Q: What does the binder cover on its target? The target is a bacterial hydrogenase formation chaperone of the HypC/HybG/HupF family, and the binder is a minibinder of 94 residues.
Target sequence: MCLAIPSRVVEIDEVSKTAVVETFGVKRKVSTMLLNEPLQVGDYVLIHVGFAMEKIDPEEAKKTLELFKELFPEEFEDTSGTVSNGNKR
Starting binder sequence: SQRRIFEREFDAQIRRAEREGPLSLNDVLFFLLEIAFMMFMEALEEGSRRALRRTRRFLREGRRIARERAAENGGRVSREDLRELKELLREVLQ

Computed backbone of the complex, before any changes:
């Protein structure tokens, strides 16, 4: 089993064969050299350590990411622009 | 084992930092998310609340350490800092 996390494509550079992807507000530039099919902004892909490995179903990706976020809510509130809850109130 | 897989992936990041110099904070944060996401998936398959608590601890402390070290080093995370994060993983999984 290798590491893999779903991420949403937010930018594509076809010349360099790279994309910017985002998971929980964290963006990373990744290589798209291993993908076998066209990529569009808004697609979901599995990311393994700097590479987009394959496109995946957006609804399944969103469902799984939402469950992860629900189990660790304080870790993903840093995009709110305010202190999240101070002491888990 | 899952621990051996995660430690191997950490070692790969440490070797990358040795070859290319310190890694960007976003790359390290993303890597920590990859580890935590896999810990989360395994915890769900096992139905283990303890494993979920370990996942939470790793993600919370790992992100804190990575951000603090990057703030001390121009937005970048050194190989020594990656070793510190690997030790956190070991502690969490014990």
């Amino acid at each position: 089993m290798c590491l893999a996390i779903p991420s949403r494509v937010v930018e594509i550079d076809e010349v360099s064969k790279t994309a910017v992807v985002e998971t929980f507000g964290v963006k990373r530039k990744v290589s798209t050299m291993l993908l076998n099919e066209p990529l569009q902004v808004g697609d979901y892909v599995l990311i393994h350590v700097g590479f987009a490995m394959e496109k995946i179903d957006p609804e399944e990706a969103k469902k799984t990411l939402e469950l992860f976020k629900e189990l660790f809510p304080e870790e993903f509130e840093d995009t709110s622009g305010t202190v999240s809850n101070g002491n888990k109130r | 084992s899952q621990r051996r897989i995660f430690e191997r992936e950490f070692d790969a990041q440490i070797r990358r930092a040795e070859r290319e110099g310190p890694l960007s904070l976003n790359d390290v944060l993303f890597f920590l998310l990859e580890i935590a996401f896999m810990m989360f998936m395994e915890a769900l398959e096992e139905g283990s609340r303890r494993a979920l608590r370990r996942t939470r601890r790793f993600l919370r402390e790992g992100r804190r350490i990575a951000r603090e070290r990057a703030a001390e080093n121009g937005g970048r995370v050194s190989r020594e800092d990656l070793r510190e994060l690997k030790e956190l993983l070991r502690e969490v999984l014990q």

A: It covers a mostly greasy surface with charged edges. On the target's strands, Ile5, Val21, Val26 and Ile47 form one oily patch; on its helices, Leu67, Phe68 and Leu71 form another, with Phe72 just beyond. Around them sit positive Arg28 and Arg89, negative Glu74 and Glu75, and His48. Binder helix 2 lies over the oily part, while helices 1 and 3 reach towards the edges. Everything here is computed: neither the structures nor the binding changes have been tested in a lab.

Q: Trial 1 changes the starting design, our first template, with Gln13Lys on helix 1, Phe30Met and Glu34Tyr on helix 2, and Arg67Asp on helix 3. Is the target predicted to be bound more firmly than by the template?

A: No, far less firmly, by prediction, so the template stays. In it, the binder's Phe30 sits among the target's Ile5, Val21, Thr23, Val26, Arg28 and Ile47. Glu34 pairs with Arg28 and hydrogen-bonds to the backbone of Val49. Gln13 and Arg67 do little. The variant has no trustworthy placement, so its new contacts can't be read. One likely factor is that tyrosine lacks glutamate's negative charge, but four swaps came together.

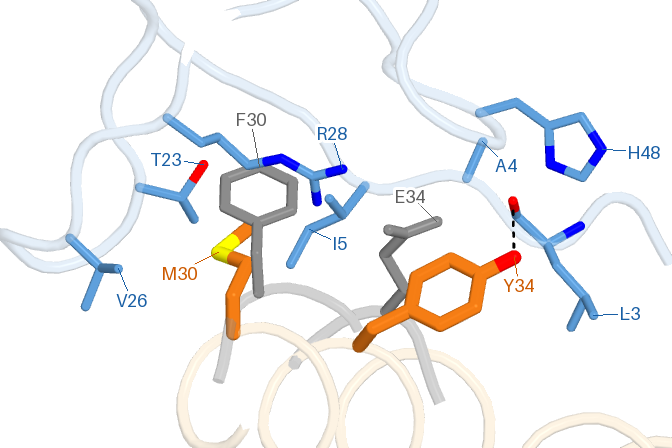
Close-up of Phe30Met and Glu34Tyr, old side chains gray and new ones orange, near target residues Ile5, Arg28 and His48 in blue. Throughout, dashed lines are the polar contacts of just the one model drawn; the discussion ignores those that don't recur across predictions.

Q: Trial 2 tries Leu44Lys, late in helix 2, and Arg56Val on helix 3. What is the impact on predicted binding strength?

A: Predicted binding strength is about unchanged, and the template is kept. Leu44 only grazes the target's Leu67 and Leu71, and Lys44 loses even that. The side chain of Arg56 hydrogen-bonds to the backbone of Leu71 and rests on Phe72; Val56 keeps only the contact with Phe72. Perhaps that greasy contact makes up for some of the loss, though the pair can't be separated.

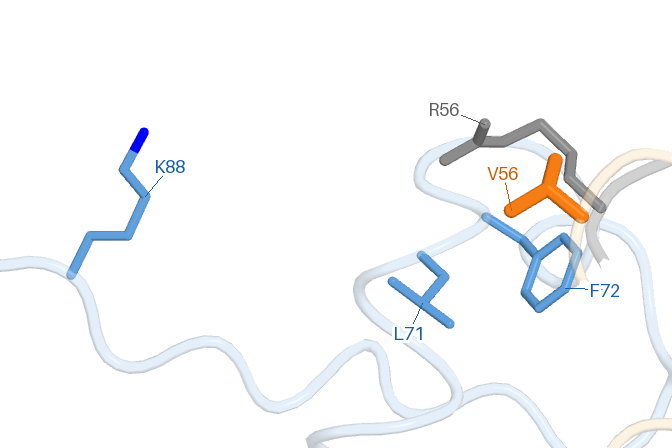
Close-up of Arg56Val beside the target's Leu71, Phe72 and Lys88.

Q: Trial 3 pairs two helix 2 swaps, Asp27Ala and Phe31Leu. Beneficial, detrimental or neutral?

A: Detrimental, by prediction, and the template stands. Asp27 forms a salt bridge with the target's Arg28, and Phe31 lies against Leu3. Neither replacement holds a steady contact, and nearby Glu34 loses its hydrogen bond to the backbone of Val49. Alanine has no charge to offer Arg28, which probably contributes, but the share of each swap is unknown.

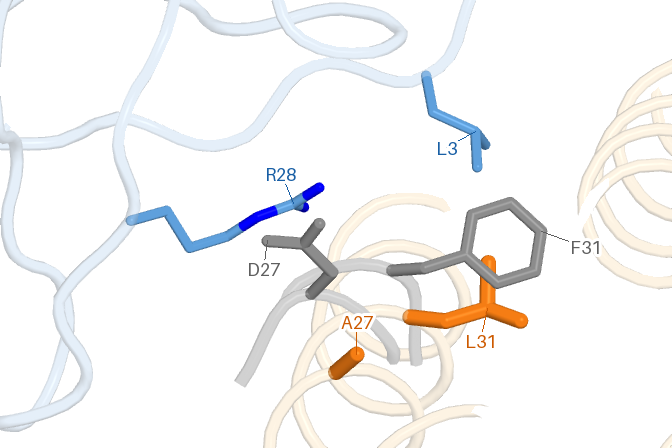
Close-up of Asp27Ala and Phe31Leu beside the target's Leu3 and Arg28.

Q: Trial 4 turns to helix 1, with Glu9Asp and Arg16Trp. Does this pair leave the target bound more firmly, as predicted?

A: Yes, more firmly, in the prediction, and this becomes the new template. Glu9 rests on the target's Leu3; Asp9 instead hydrogen-bonds to His48 and touches Val49. Arg16 sits near Arg28, a like charge, whereas Trp16 has no steady contact. Gln13 gains a hydrogen bond to Arg28, although Glu34 gives up its salt bridge there. The new polar contact at His48 may help, but the two swaps aren't tested apart.

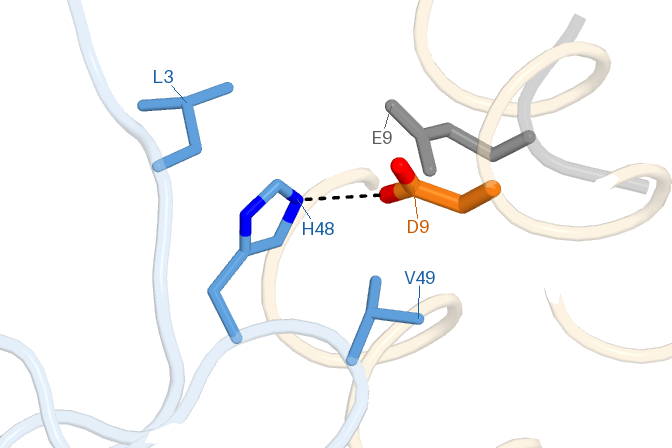
Close-up of Glu9Asp beside the target's Leu3, His48 and Val49.

Q: Trial 5 changes four phenylalanines on helix 2: Phe30Tyr, Phe31Tyr, Phe37Val and Phe40Gln. What happens to predicted binding strength?

A: Predicted binding strength drops sharply, and the template is retained. Phe30 sits in the strand patch, and Phe37 against the target's Ile5, Pro6, Thr64, Leu65 and Phe68. Phe40 meets Leu67, Phe68, Leu71 and Phe72, while Phe31 only brushes Arg28. The model can't place the variant reliably. Together the swaps add polarity and remove bulk on an oily surface, a plausible cause that can't be pinned to one position.

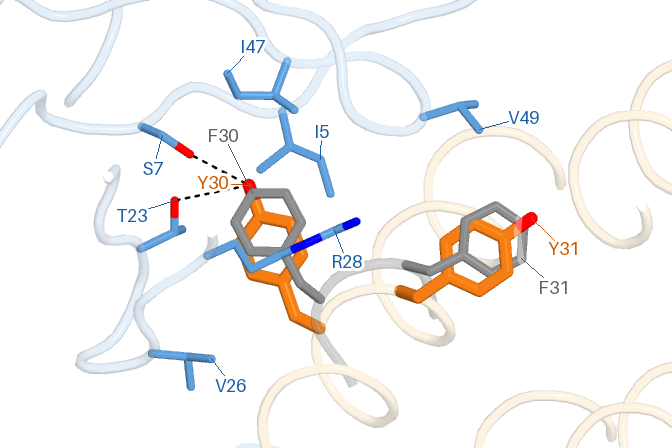
Close-up of Phe30Tyr and Phe31Tyr near target residues including Ile5, Ser7, Val26 and Arg28.

Q: Trial 6 revisits two of those positions with Phe30Gln and Phe37Arg. Beneficial, detrimental or neutral?

A: Strongly detrimental, by prediction, so the template is unchanged. Both phenylalanines start out buried against greasy target residues, with Ile5 touching both. No dependable pose emerges for the variant. Putting a polar side chain and a charged one against oily neighbours probably costs binding, though the pair doesn't show which costs more.

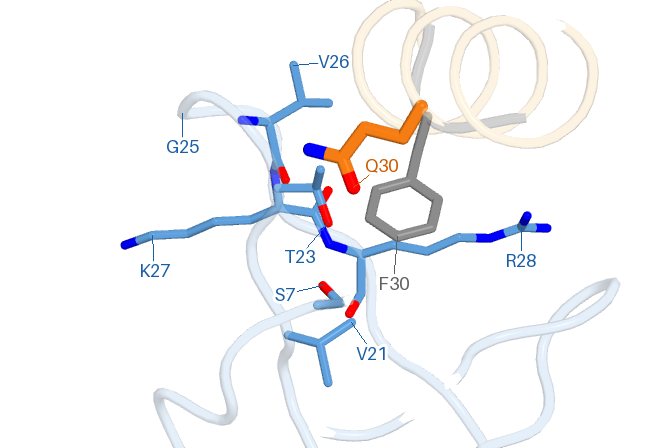
Close-up of Phe30Gln, laid onto the earlier design's pose, near the target's Val21, Val26 and Arg28.

Q: Trial 7 combines Leu29Gln on helix 2 with Leu59Ala, Arg60Thr and Arg63Lys on helix 3. Is the target predicted to be held more firmly?

A: No, much less firmly, in the prediction, and the template stays. Position 29 just skims the target's Val26 either way. Leu59 touches Phe68 and Glu75; Ala59 keeps only Glu75. Arg60 loses its salt bridge with Glu74, though Thr60 hydrogen-bonds to Glu75 through both backbone and side chain. Lys63 still bonds to the backbone of Glu75 but drops Arg63's salt bridge. Weaker charge pairing may be part of the cause; the set doesn't isolate it.

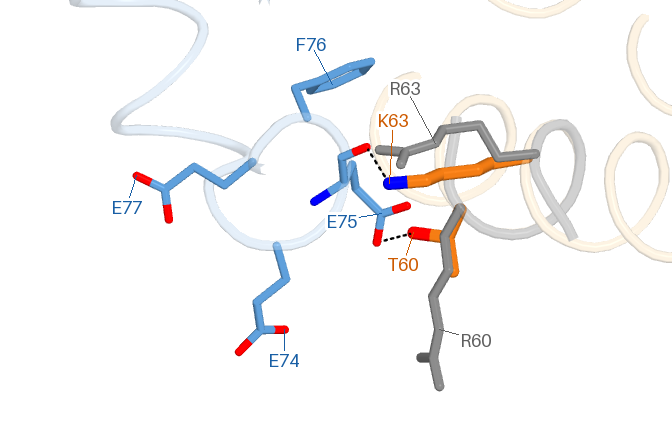
Close-up of Arg63Lys and Arg60Thr near the target's Glu74, Glu75, Phe76 and Glu77.

Q: Trial 8 tests Asp27Asn on helix 2 and Arg60Lys on helix 3. What is the impact on predicted binding strength?

A: Predicted binding strength decreases, and the template is kept. Residue 27 stays at the fringe of the target's Arg28, but asparagine has no negative charge to attract it, a possible reason for the loss. Lys60 rests on Glu75 without the salt bridge Arg60 made to Glu74, even though the positive charge remains. Gln13 also loses its hydrogen bond to Arg28. Blame can't be divided between the swaps.

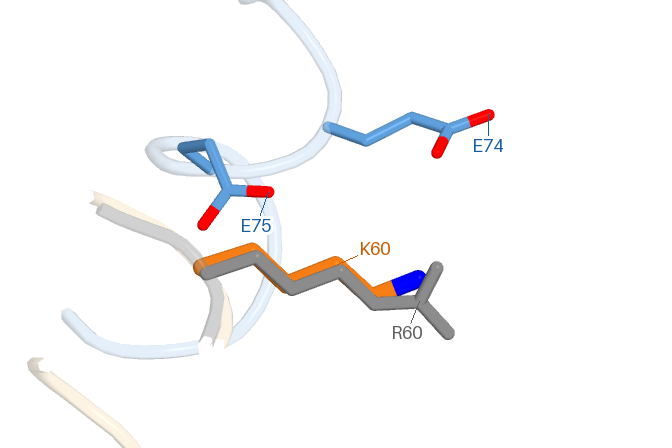
Close-up of Arg60Lys beside the target's Glu74 and Glu75.

Q: Trial 9 brings Phe31Gln on helix 2 and Arg60Asn on helix 3. Beneficial, detrimental or neutral?

A: Detrimental by a wide margin, as predicted, leaving the template in place. Phe31's faint touch on the target's Arg28 disappears. Asn60 only grazes Glu75, where Arg60 had a salt bridge with Glu74; an uncharged side chain can't replace that pairing, which may matter here. Glu34 also loses His48 and the backbone of Val49, so the damage reaches beyond the swapped residues.

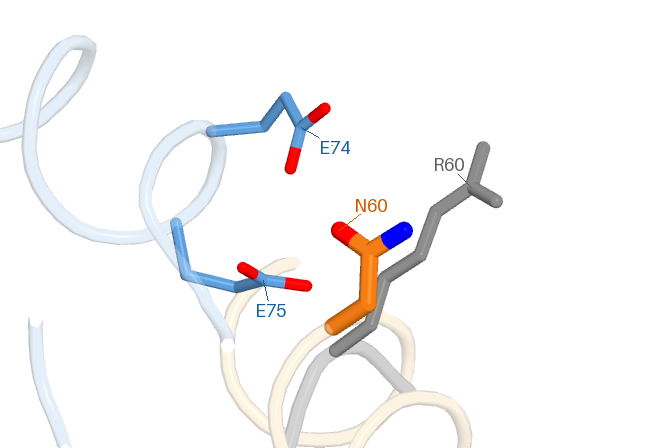
Close-up of Arg60Asn beside the target's Glu74 and Glu75.

Q: Trial 10 has Phe37Gln in the middle of helix 2 and Leu52Ile at the start of helix 3. Is the target predicted to be bound more firmly?

A: No, far less firmly, by prediction, and the template holds. Phe37 lies among the target's Ile5, Pro6, Thr64, Leu65 and Phe68, while Leu52 has only a marginal touch on Phe72. The variant's pose is too uncertain to read. Polar glutamine in a mostly greasy setting is the likelier culprit, since Leu52Ile is a mild change at the margin, but that remains an inference.

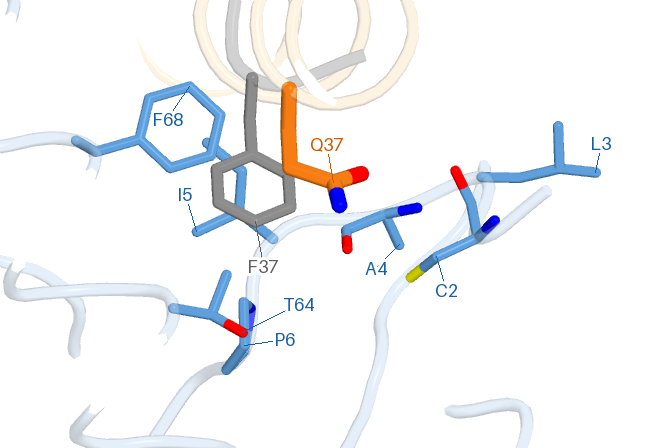
Close-up of Phe37Gln near target residues including Ile5, Pro6, Thr64 and Phe68.

Q: Trial 11 puts Leu59Phe and Arg63Asn on helix 3. What happens to predicted binding strength?

A: Predicted binding strength falls, and the template remains. Phe59 keeps the target's Phe68 and swaps Glu75 for Val83. Asn63 merely skims Val83, giving up Arg63's salt bridge with Glu75 and its hydrogen bond to that residue's backbone. Losing a positive charge beside Glu75 fits the decline, although the larger side chain at 59 could also contribute.

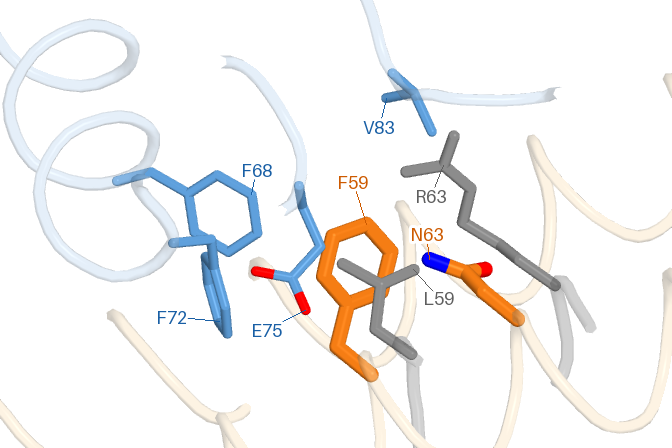
Close-up of Leu59Phe and Arg63Asn near the target's Phe68, Phe72, Glu75 and Val83.

Q: Trial 12 offers greasy replacements only: Phe30Leu, Met38Leu and Phe40Leu on helix 2, and Leu52Ile on helix 3. Beneficial, detrimental or neutral?

A: Highly detrimental, by prediction, so the template survives. Phe30 and Phe40 fill the strand and helix patches, Met38 lies on the target's Leu3, and Leu52 is marginal. Again there is no reliable pose. Every new side chain is still oily, so greasiness alone doesn't seem to be enough; leucine is smaller than phenylalanine and may fill the space at 30 less well. The four swaps can't be told apart.

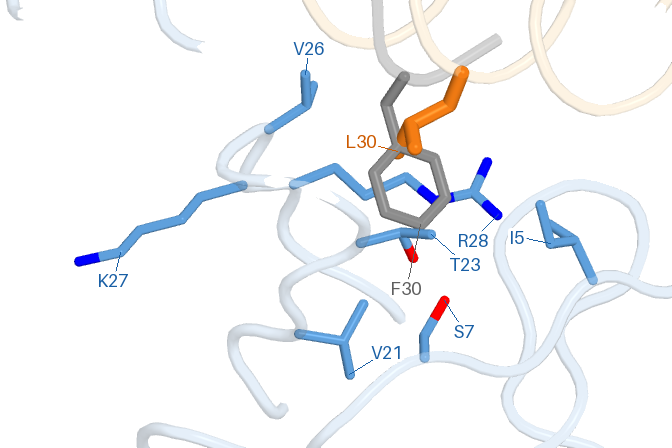
Close-up of Phe30Leu near target residues including Ile5, Val21, Val26 and Arg28.

Q: Trial 13 sets Asp27Gly beside Phe37Leu, both on helix 2. Does the prediction have the target bound more firmly?

A: No, much less firmly, in the prediction, and the template doesn't change. Leu37 keeps the target's Ile5, Pro6 and Phe68 but loses Thr64 and Leu65. Gly27 has no steady contact. The whole pose shifts, and Phe30 lets go of Val21 and Ile47. The smaller side chain at 37 may fill its site poorly, but Asp27Gly could share the blame.

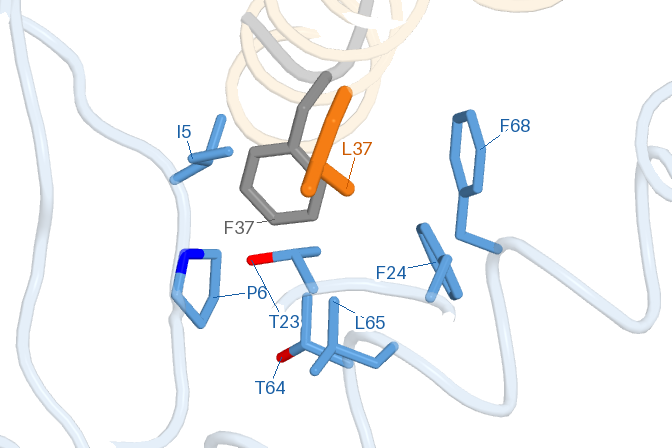
Close-up of Phe37Leu near target residues including Ile5, Pro6, Thr64, Leu65 and Phe68.

Q: Trial 14 tries Phe40Met on helix 2 and Glu87Arg on helix 4. What is the impact on predicted binding strength?

A: Predicted binding strength increases, and this design becomes the template. Met40 stays against the target's Phe68, Leu71 and Phe72. It gives up Leu67, but Leu44 now covers both Leu67 and Leu71. Methionine is still greasy, which suits this patch and may explain the gain. Residue 87 has no steady contact before or after, so the contacts say nothing about its part.

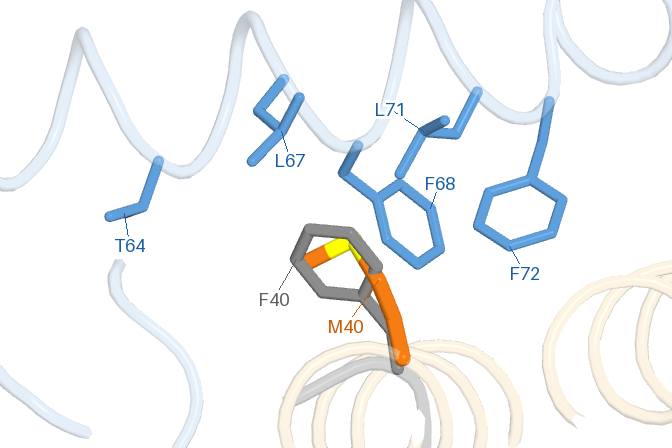
Close-up of Phe40Met near the target's Thr64, Leu67, Phe68, Leu71 and Phe72.

Q: Trial 15 combines Gln13Glu and Trp16Arg on helix 1, Asn26Asp on helix 2 and Arg56Lys on helix 3. Beneficial, detrimental or neutral?

A: Beneficial, by prediction, and the template moves on to this design. Glu13 turns a hydrogen bond with the target's Arg28 into a salt bridge. Asp26 leaves Val26 and pairs with Arg89. Lys56 gives up the backbone of Leu71 but stays on Phe72 and pairs with Glu74. Arg16 returns close to Arg28, an unfavourable like charge. The three new pairings of opposite charge probably outweigh it, though no swap is tested alone.

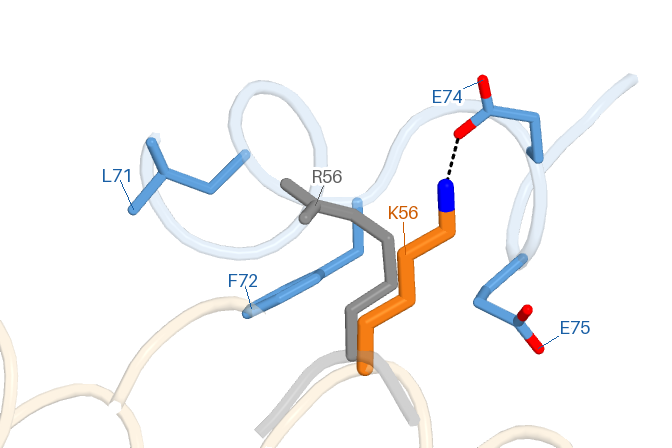
Close-up of Arg56Lys near the target's Leu71, Phe72, Glu74 and Glu75.

Q: Trial 16 includes Asp27Leu, Phe30Tyr and Glu45Thr on helix 2, with Arg63Ile on helix 3. Is the target predicted to be bound more firmly?

A: No, far less firmly, as predicted, and the template stays put. Tyr30 keeps most of its greasy neighbours and gains a hydrogen bond to the target's Ser7, yet that doesn't rescue the set. Leu27 rests on Arg28, and residue 45 has no steady contact either way. Ile63 barely meets Glu75 and has no charge to pair with it, a likely part of the loss. Asp9 also loses His48 and Val49.

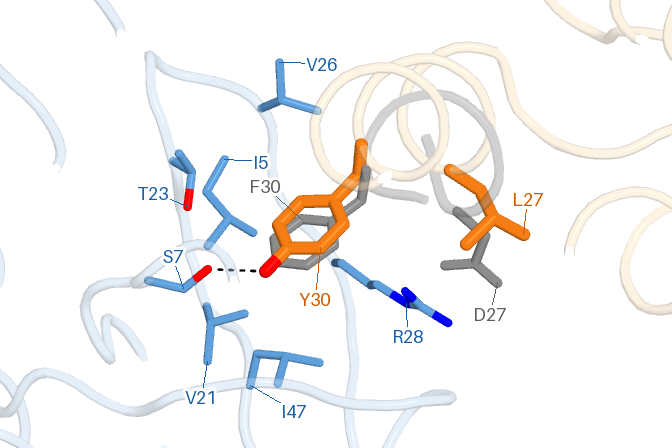
Close-up of Phe30Tyr and Asp27Leu near target residues including Ile5, Ser7, Val26 and Arg28.

Q: Trial 17 makes two helix 2 swaps, Leu29Lys and Glu34Ile. What happens to predicted binding strength?

A: Predicted binding strength falls steeply, and the template is kept. Leu29 rests on the target's Arg89; Lys29, a like charge, has no steady contact. Glu34 touches Ile5, His48 and Val49 and hydrogen-bonds to the backbone of Val49. Ile34 turns to Leu3, Ala4 and Ile5, and its greasy side chain can't make that bond, which may be costly. Glu13 loses its salt bridge with Arg28 too.

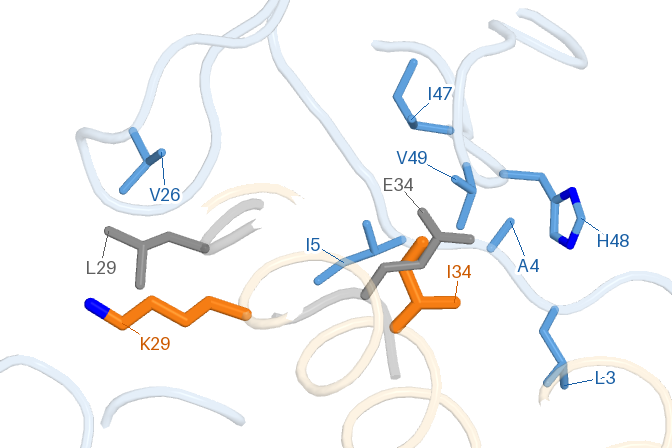
Close-up of Glu34Ile and Leu29Lys near target residues including Leu3, Ile5, His48 and Val49.

Q: Trial 18 swaps neighbours on helix 2, Phe37Thr and Met38Tyr. Beneficial, detrimental or neutral?

A: Severely detrimental, by prediction, so the template stands. Phe37 packs among the target's Ile5, Pro6, Thr64 and Phe68, whereas Thr37 only skims Ala4, Ile5 and Phe68. Tyr38 stays on Leu3, as Met38 did. Asp9 loses its contacts with His48. Threonine is much smaller than phenylalanine and probably leaves the site underfilled, though Met38Tyr isn't ruled out as a contributor.

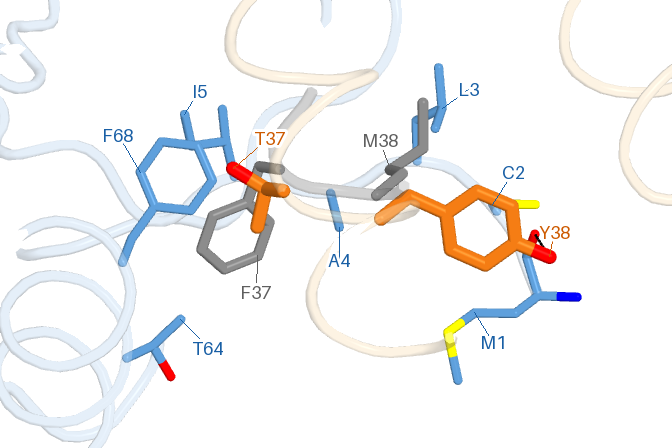
Close-up of Phe37Thr and Met38Tyr near target residues including Leu3, Ile5, Thr64 and Phe68.

Q: Which design is the overall best, and how does it differ from the start?

A: It is the design from trial 15, predicted to bind far better than the start. It carries Glu9Asp, Gln13Glu, Asn26Asp, Phe40Met, Arg56Lys and Glu87Arg; residue 16 is arginine again.
Final binder sequence: SQRRIFERDFDAEIRRAEREGPLSLDDVLFFLLEIAFMMMMEALEEGSRRALRRTKRFLREGRRIARERAAENGGRVSREDLRELKRLLREVLQ

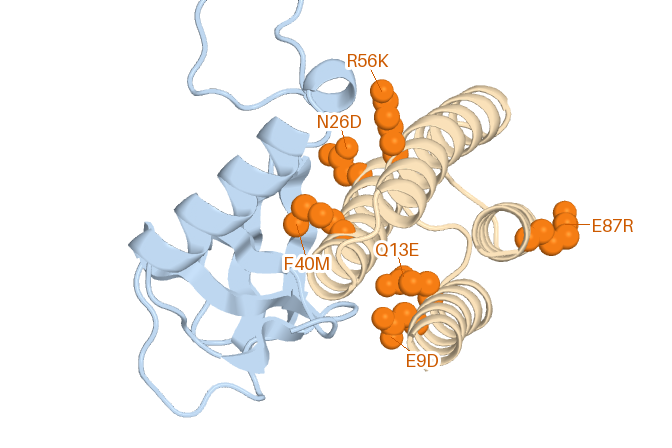
The whole final complex, target pale blue and binder pale orange, with side chains that differ from the start as orange spheres.

Q: So what does this target want from a binder?

A: The predictions favor a greasy core on helix 2 with charges matched around it. Phenylalanine looks best at 30 and 37: every replacement tried there, whether polar or merely smaller, falls in a set that does far worse, though always alongside other swaps. Position 40 is more tolerant, since methionine appears in an improved design, while glutamine and leucine appear only in failing sets. Met38 on the target's Leu3 is worth keeping, with less certainty.

At the edges, the predictions favor acids facing the target's positive or polar residues: Asp9 at His48, Glu13 at Arg28, Asp26 at Arg89, and Glu34 bonding to the backbone of Val49. Asp27, near Arg28, also seems worth keeping. On helix 3, positive side chains suit Glu74 and Glu75. Arg63 is the clearest case, and lysine there loses the salt bridge; Arg60 also looks preferable to its replacements, and Lys56 works in the best design.

What to avoid is polar or undersized side chains in the oily core, and the loss of charged partners at the rim. Most swaps were tried in groups, so these are leanings, not proofs, and whether any of these designs really binds is unknown.